Designing a nanobody against a T9SS type A sorting domain

A lysine, with a long hydrocarbon stem and a charged tip, sits on a strand among hydrophobic side chains at the site examined here. It belongs to the target, a T9SS type A sorting domain-containing protein from a candidate division WOR-3 bacterium.

Target sequence: MPPEIYPNPAKTYCAIRLLPTADRQSALGGLKIFNVSGKLIKEVALTGTDREIKISLKGINPGIYFLRLGTETKKFLVVKKGSHPI

Starting nanobody: QVQLQESGGGVVGPGGSLRLACAFSGRITSNTIMAWFRQTPGEERDFVAAISLSNGVISYGDFVEGRFTITRDNAKNTVNLQMNFLKPEDTADYYCAALVEIRGNLERLYWGQGTQVTVSS

Structure prediction before any mutation:
Amino acid sequence: MPPEIYPNPAKTYCAIRLLPTADRQSALGGLKIFNVSGKLIKEVALTGTDREIKISLKGINPGIYFLRLGTETKKFLVVKKGSHPI
Amino acid sequence: QVQLQESGGGVVGPGGSLRLACAFSGRITSNTIMAWFRQTPGEERDFVAAISLSNGVISYGDFVEGRFTITRDNAKNTVNLQMNFLKPEDTADYYCAALVEIRGNLERLYWGQGTQVTVSS
Repeated sequence: MPPEIYPNPAKTYCAIRLLPTADRQSALGGLKIFNVSGKLIKEVALTGTDREIKISLKGINPGIYFLRLGTETKKFLVVKKGSHPI
Repeated sequence: QVQLQESGGGVVGPGGSLRLACAFSGRITSNTIMAWFRQTPGEERDFVAAISLSNGVISYGDFVEGRFTITRDNAKNTVNLQMNFLKPEDTADYYCAALVEIRGNLERLYWGQGTQVTVSS
């Protein structure tokens, strides 16, 4: 099952659910979040027992971001805290 | 390939309005994110607004503060940025962008040529 980023859109945090064995090997390099310019915004070290990773987005501006885990990259949107769903 | 063409830039007084349009065509996928960024000289491109073509989710940059609205026109294959209550600080080159999935997990970011917005006091 491919990893999904949630909630979508993200406000104060985003989360990703890890697949069992394959995601564990990919997670050895940690989890990274980049902006559209390729700038590293956040990096989270992972353990081999993590099943779901919740990442704080405190201090991260609204925009388009990429979550990289191993060779997998997923795009997601960050929205302003307190924004109403449209 | 993906083609992006912006239009609608110009000069306006403070408090005025402009409507930017971005016509898009080419290999656009259903999970494409369309966006607007802006850039002033000497600074990085700043996020203005985005809309996901798959589910209509919208995000705005903090400085927008309810003044801008991004919309999609399915009939014309455009995304538009309605800009109201413009301030001198909104003066910038505005760029349309498309973030397109090309193969499985490969993403590519396309940029338009930009359109200048000038808010002069």

None of these binders has been made or assayed; all structures and outcomes are computed. Numbering runs sequentially along each chain, not by an antibody scheme.

The lysine is target Lys75. At the start, binder Asn31 and Ile33 in CDR1 and Leu99 and Glu107 in CDR3 surround it, while CDR2 and the framework cover target Pro62, Ile64 and Leu77. Every replacement is in the binder, and each variant builds on the best design so far.

1. Problem: Does p.Leu109Ile outperform the starting design at binding? Solution: Yes, it is predicted to, and it is kept. In CDR3, Leu109 only grazes target Val36, whereas isoleucine rests against both Val36 and Phe66. Binder Leu99 also gains contact with target Ile64. Branching nearer the backbone probably fits this hydrophobic patch better.

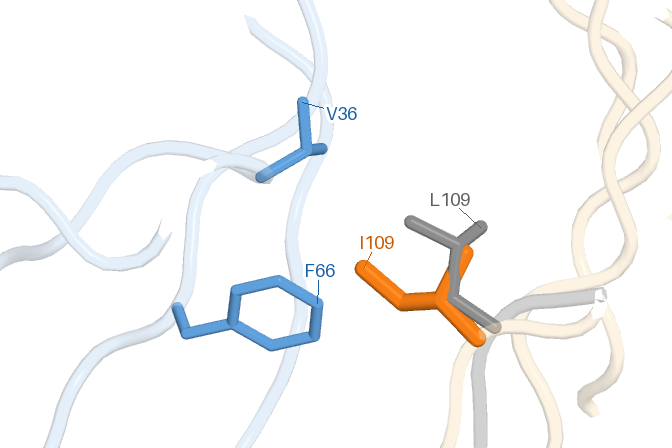
The p.Leu109Ile replacement, with the old side chain gray, the new one orange, and target Val36 and Phe66 blue. Only one of the repeated predictions is pictured each time, with dashes for its possible hydrogen bonds; some don't hold up in repeat predictions, and the text doesn't count them.

2. Problem: How does p.Gly104Pro + p.Leu106Asn + p.Glu107Asp bind compared with the best design so far? Solution: It is predicted to bind more tightly, and all three CDR3 replacements carry forward. Asp107 keeps the salt bridge to target Lys75 and adds hydrogen bonds to the backbone of Thr73 and Lys75. Binder Asn105 now bonds to target Thr73 and Lys74, although binder Ile33 and Val57 lose some packing. Pro104 makes no lasting contact, and Asn106 only brushes the target. The shorter acid and a stiffer loop may align CDR3 with the strand, but the credit cannot be divided.

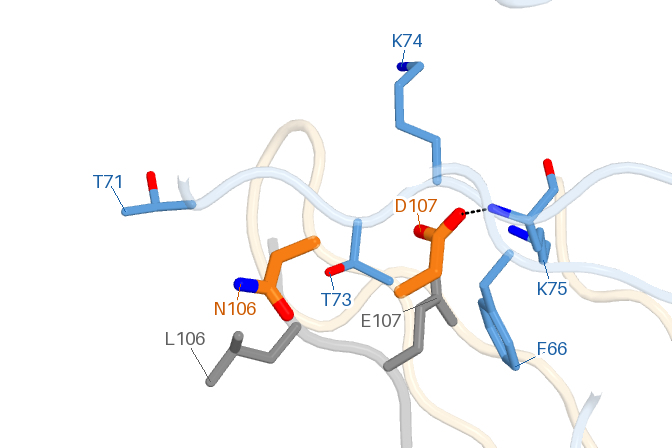
The p.Glu107Asp and p.Leu106Asn replacements with target Phe66, Thr71, Thr73, Lys74 and Lys75.

3. Problem: Is it true that p.Asn31Glu + p.Ile33Gln would leave binding unaffected? Solution: No, predicted binding drops sharply. In CDR1, Asn31 makes a backbone hydrogen bond to target Lys75, and Ile33 lies against that lysine. The variant has no reliable placement, so its contacts cannot explain the loss. An extra acid near the lysine apparently guarantees nothing.

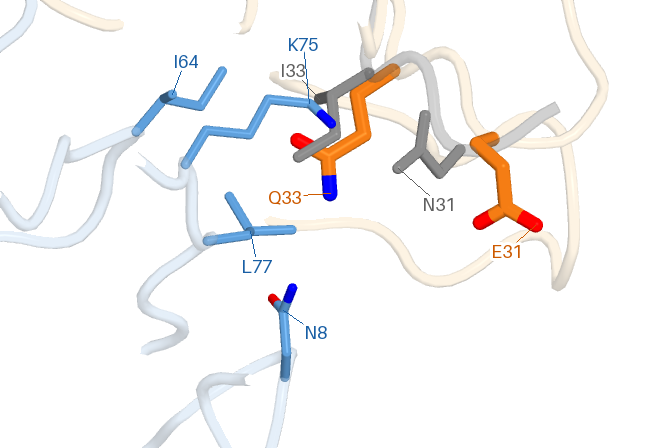
The p.Asn31Glu and p.Ile33Gln replacements with target Asn8, Ile64, Lys75 and Leu77.

4. Problem: What is the predicted effect of p.Asn31Ile + p.Asp107Glu on binding? Solution: Negative, and strongly so. Ile31 loses the bond to target Lys75. Glu107 retains the salt bridge but gives up both hydrogen bonds to the target backbone, and binder Ile109 leaves target Phe66. Charge alone seems insufficient, though either replacement could be responsible.

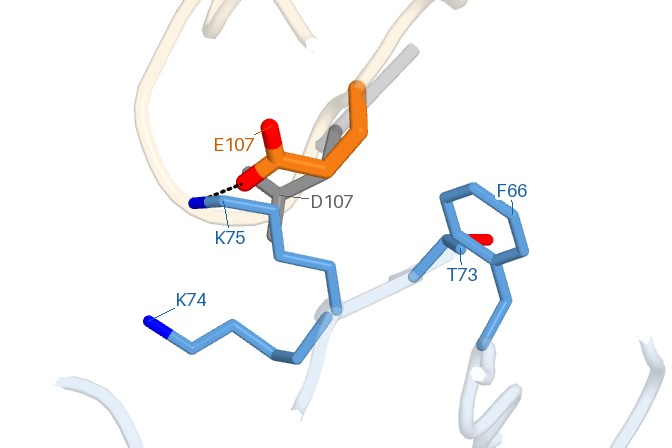
The p.Asp107Glu replacement with target Phe66, Thr73, Lys74 and Lys75.

5. Problem: Where does p.Asn31Arg + p.Asp107Ile land relative to the best design so far? Solution: Far below it in predicted binding. Arg31 preserves the backbone bond to target Lys75. Ile107 still lies along the target strand, but without aspartate's salt bridge or hydrogen bonds, and binder Asn105 loses its bonds to target Thr73 and Lys74. Extra packing by binder Ile33 and Val57 apparently cannot replace this polar network.

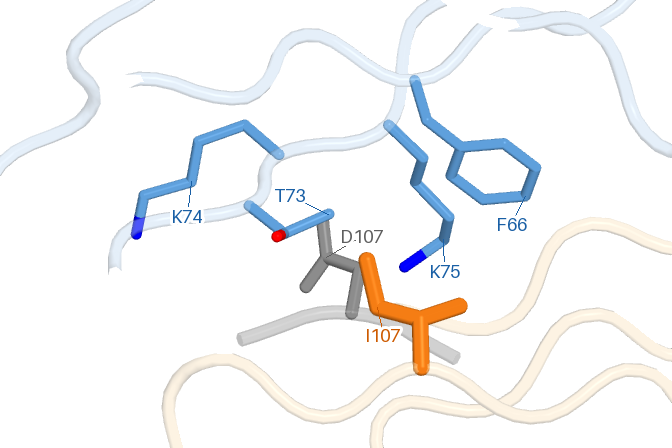
The p.Asp107Ile replacement with target Phe66, Thr73, Lys74 and Lys75.

6. Problem: How does p.Thr32Trp + p.Val57Ile + p.Ser59Thr affect the thermodynamic favourability of binding? Solution: It is predicted to fall steeply. Beforehand, Thr32 in CDR1 skims target Lys75. In CDR2, Val57 meets target Pro9, while Ser59 sits against target Leu77 and Val79 and bonds to the Val78 backbone. Each replacement adds bulk, so crowding is plausible, but no dependable complex emerges to show it.

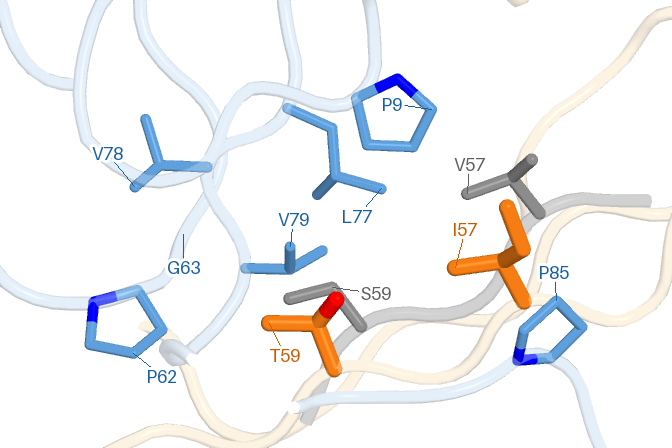
The p.Val57Ile and p.Ser59Thr replacements with target residues including Pro9, Leu77, Val78 and Val79.

7. Problem: Does p.Ala50Thr + p.Asn105Arg + p.Asp107Val outperform the best design so far? Solution: No, it is predicted to underperform badly. Ala50 in CDR2 touches target Ile64, while binder Asn105 and Asp107 hold the target strand from Glu72 to Lys75. The new arrangement is uncertain, but removing an acid and adding arginine beside two target lysines may be electrostatically costly.

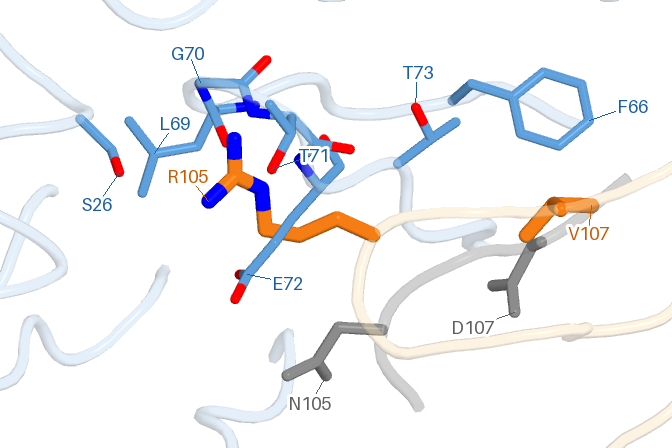
The p.Asn105Arg and p.Asp107Val replacements laid onto the earlier design's pose, with target Phe66, Thr71, Glu72 and Thr73.

8. Problem: How does p.Asn105Ser bind compared with the best design so far? Solution: Its predicted binding is about the same, and Asn105 stays. Serine gives up contact with target Pro2 and hydrogen bonds to Glu72 and Lys74, yet still touches Glu72 and pairs backbone to backbone with Thr73. The main-chain bond probably matters more here than the side-chain ones.

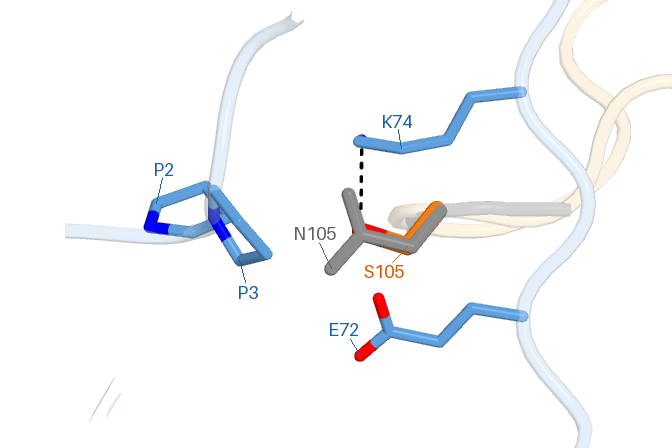
The p.Asn105Ser replacement with target Pro2, Pro3, Glu72 and Lys74.

9. Problem: Is it true that p.Leu99Trp + p.Asn105Thr would leave binding unchanged? Solution: No, computed binding falls a long way. Leu99 nestles among target Ile64, Phe66 and Lys75, where tryptophan may be too large. Branched threonine could also disturb the pairing of binder position 105 with target Thr73. With no trustworthy model of the complex, neither cause is established.

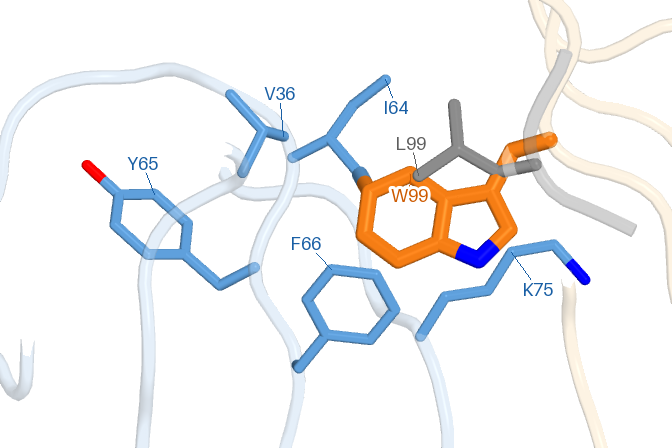
The p.Leu99Trp replacement with target Val36, Ile64, Tyr65, Phe66 and Lys75.

10. Problem: What is the expected effect of p.Ser52Asp on binding? Solution: Negative, by a wide margin. Ser52 in CDR2 has no stable target contact, and aspartate just reaches target Asn8. Elsewhere, binder Asn105 loses its bond to target Lys74, a loss that variant 8 tolerates. The contacts therefore explain little; an unpaired charge beside the interface may be the cost.

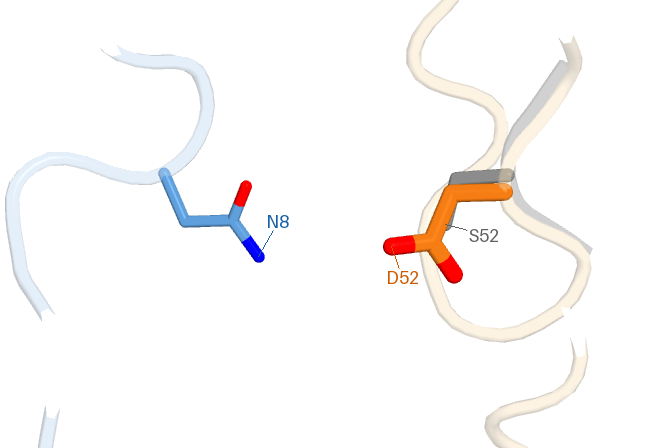
The p.Ser52Asp replacement with target Asn8.

11. Problem: Where does p.Asn31Ile + p.Leu99Val + p.Asn105Asp land relative to the best design so far? Solution: Its modelled binding lands far below. Binder Asn31 and Leu99 both engage target Lys75, and binder Asn105 bonds to target Glu72, which might repel an aspartate. Ile31 also appears in variant 4, making it a suspect, but this variant settles into no convincing position and no replacement is isolated.

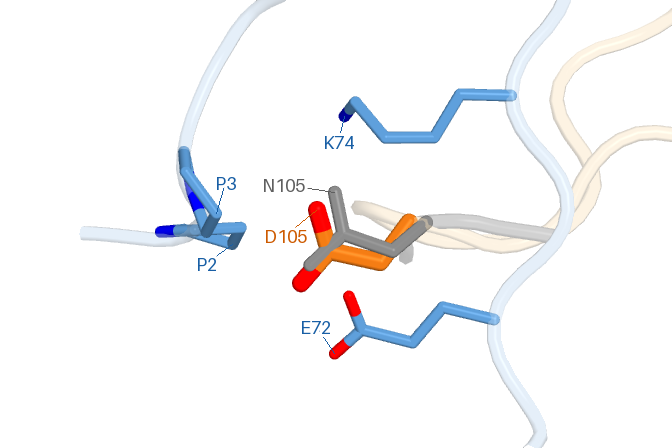
The p.Asn105Asp replacement laid onto the earlier design's pose, with target Pro2, Pro3, Glu72 and Lys74.

12. Problem: How does p.Ile33Gln affect the thermodynamic favourability of binding? Solution: It is computed to go down greatly. Ile33 leans on target Lys75, and with glutamine no credible bound arrangement remains. A polar amide probably suits the lysine's stem and its hydrophobic surroundings poorly. This replacement alone could account for the outcome of variant 3.

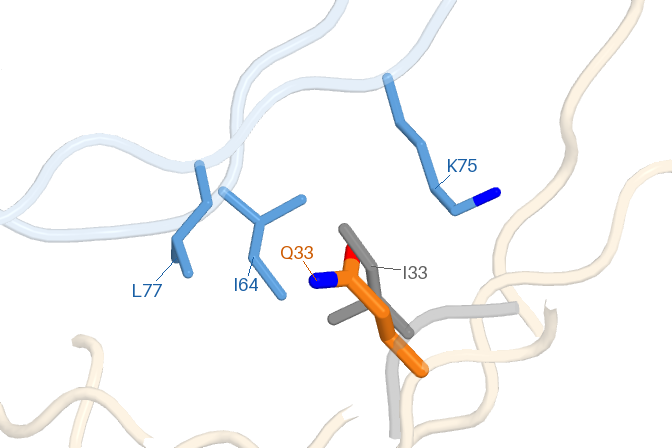
The p.Ile33Gln replacement with target Ile64, Lys75 and Leu77.

13. Problem: Does p.Asn31Lys + p.Leu99Thr outperform the best design so far? Solution: Yes, predicted binding improves, and both replacements are kept. Lys31 retains the backbone bond to target Lys75. The smaller Thr99 still touches target Ile64 and Lys75 but leaves Phe66. Target Ile64 gains binder Ile33 as a partner while losing framework Phe37 and Phe47. These exchanges do not clearly explain the gain or show which replacement provides it.

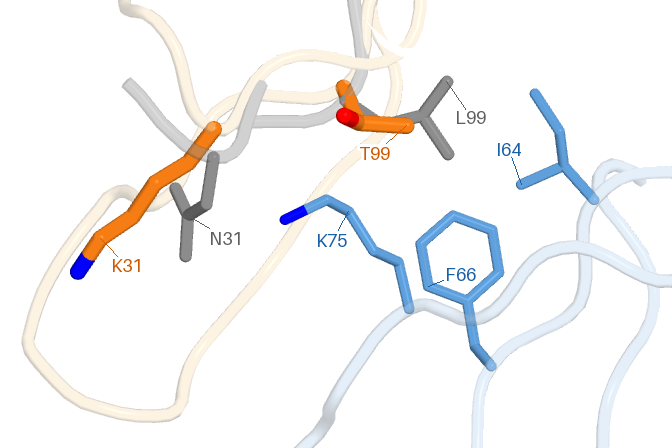
The p.Asn31Lys and p.Leu99Thr replacements with target Ile64, Phe66 and Lys75.

14. Problem: How does p.Asn106Pro bind compared with the best design so far? Solution: It is predicted to bind much more weakly. Asn106 makes only glancing contact with target Thr71 to Thr73, and proline makes none that lasts. Next door, however, binder Asn105 loses its hold on target Glu72, Thr73 and Lys74, including the backbone pairing. Proline's ring probably bends CDR3 away from the strand.

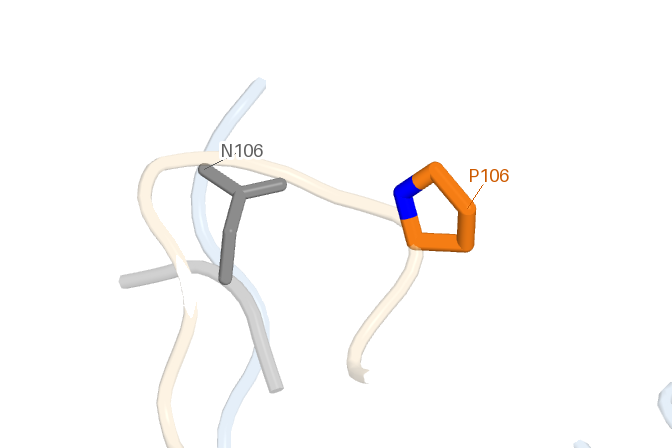
The p.Asn106Pro replacement, with the old binder laid onto the new pose and no target residue close enough to draw.

15. Problem: Is it true that p.Ser59Arg + p.Asn105Trp would leave binding unaffected? Solution: No, a large drop is predicted. Arg59 keeps contact with target Val79 but loses Leu77 and the bond to the Val78 backbone, while binder Val57 leaves target Pro9. Trp105 spreads onto target Pro2 and Pro3, keeping the Thr73 pairing but not the Lys74 bond. Framework Glu44 gains a salt bridge to target Lys39. The loosened CDR2 is a likely cause, though tryptophan may contribute.

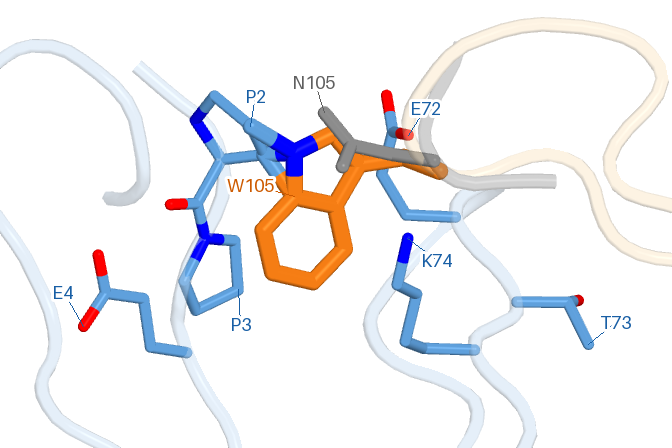
The p.Asn105Trp replacement with target Pro2, Pro3, Glu4, Glu72, Thr73 and Lys74.

16. Problem: What is the predicted effect of p.Asp107Tyr on binding? Solution: Negative, and heavily so. Tyrosine lies against target Phe66, Thr73 and Lys75 but forms neither of aspartate's hydrogen bonds to the target backbone. Binder Thr99 also loses target Lys75. Aromatic packing seems a poor substitute for a short polar residue that lets the backbones meet.

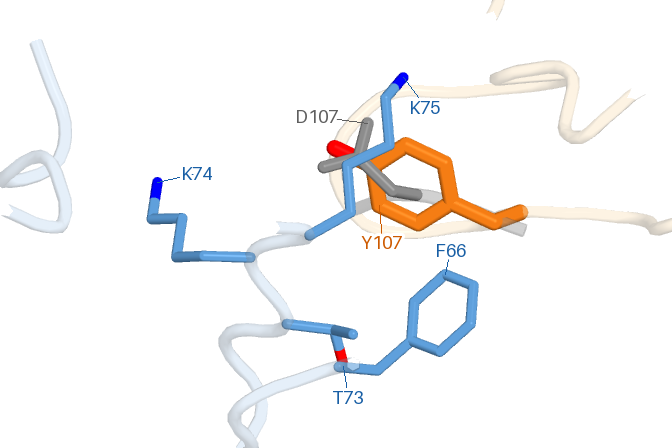
The p.Asp107Tyr replacement with target Phe66, Thr73, Lys74 and Lys75.

The best design overall is variant 13, predicted to bind far better than the start, with a confidently modelled interface. It carries p.Asn31Lys + p.Leu99Thr + p.Gly104Pro + p.Leu106Asn + p.Glu107Asp + p.Leu109Ile.

Final sequence: QVQLQESGGGVVGPGGSLRLACAFSGRITSKTIMAWFRQTPGEERDFVAAISLSNGVISYGDFVEGRFTITRDNAKNTVNLQMNFLKPEDTADYYCAATVEIRPNNDRIYWGQGTQVTVSS

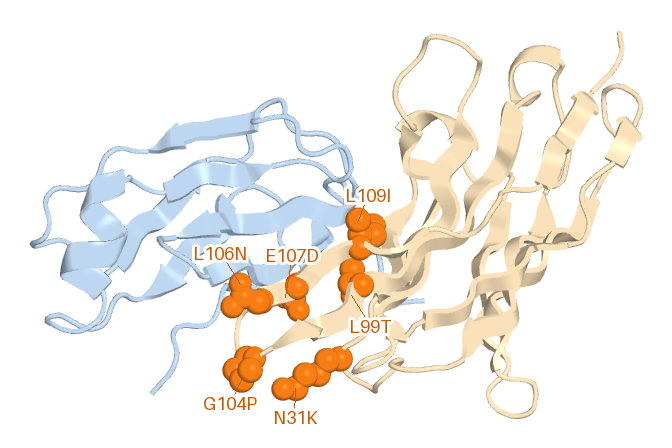
The final complex, with the target pale blue, the binder pale orange and side chains that differ from the start as orange spheres.

The predictions favour a binder whose CDR3 hydrogen-bonds along the target strand from Glu72 to Lys75, with aspartate at binder position 107, a small polar asparagine or serine at 105, and no proline at 106. They favour hydrophobic cover beside it, from binder Ile109 on target Val36 and Phe66 and binder Ile33 on target Ile64 and Lys75. Compact Thr99 does well together with Lys31, which keeps its backbone bond, and small Ser59 ties CDR2 to the backbone of target Val78.

The clearest choices to avoid in the binder are glutamine at 33, aspartate at 52, proline at 106 and tyrosine at 107. Extra bulk at 59 or 99, isoleucine at 31 and other departures from Asp107 also fare poorly, though they are seen only alongside other replacements.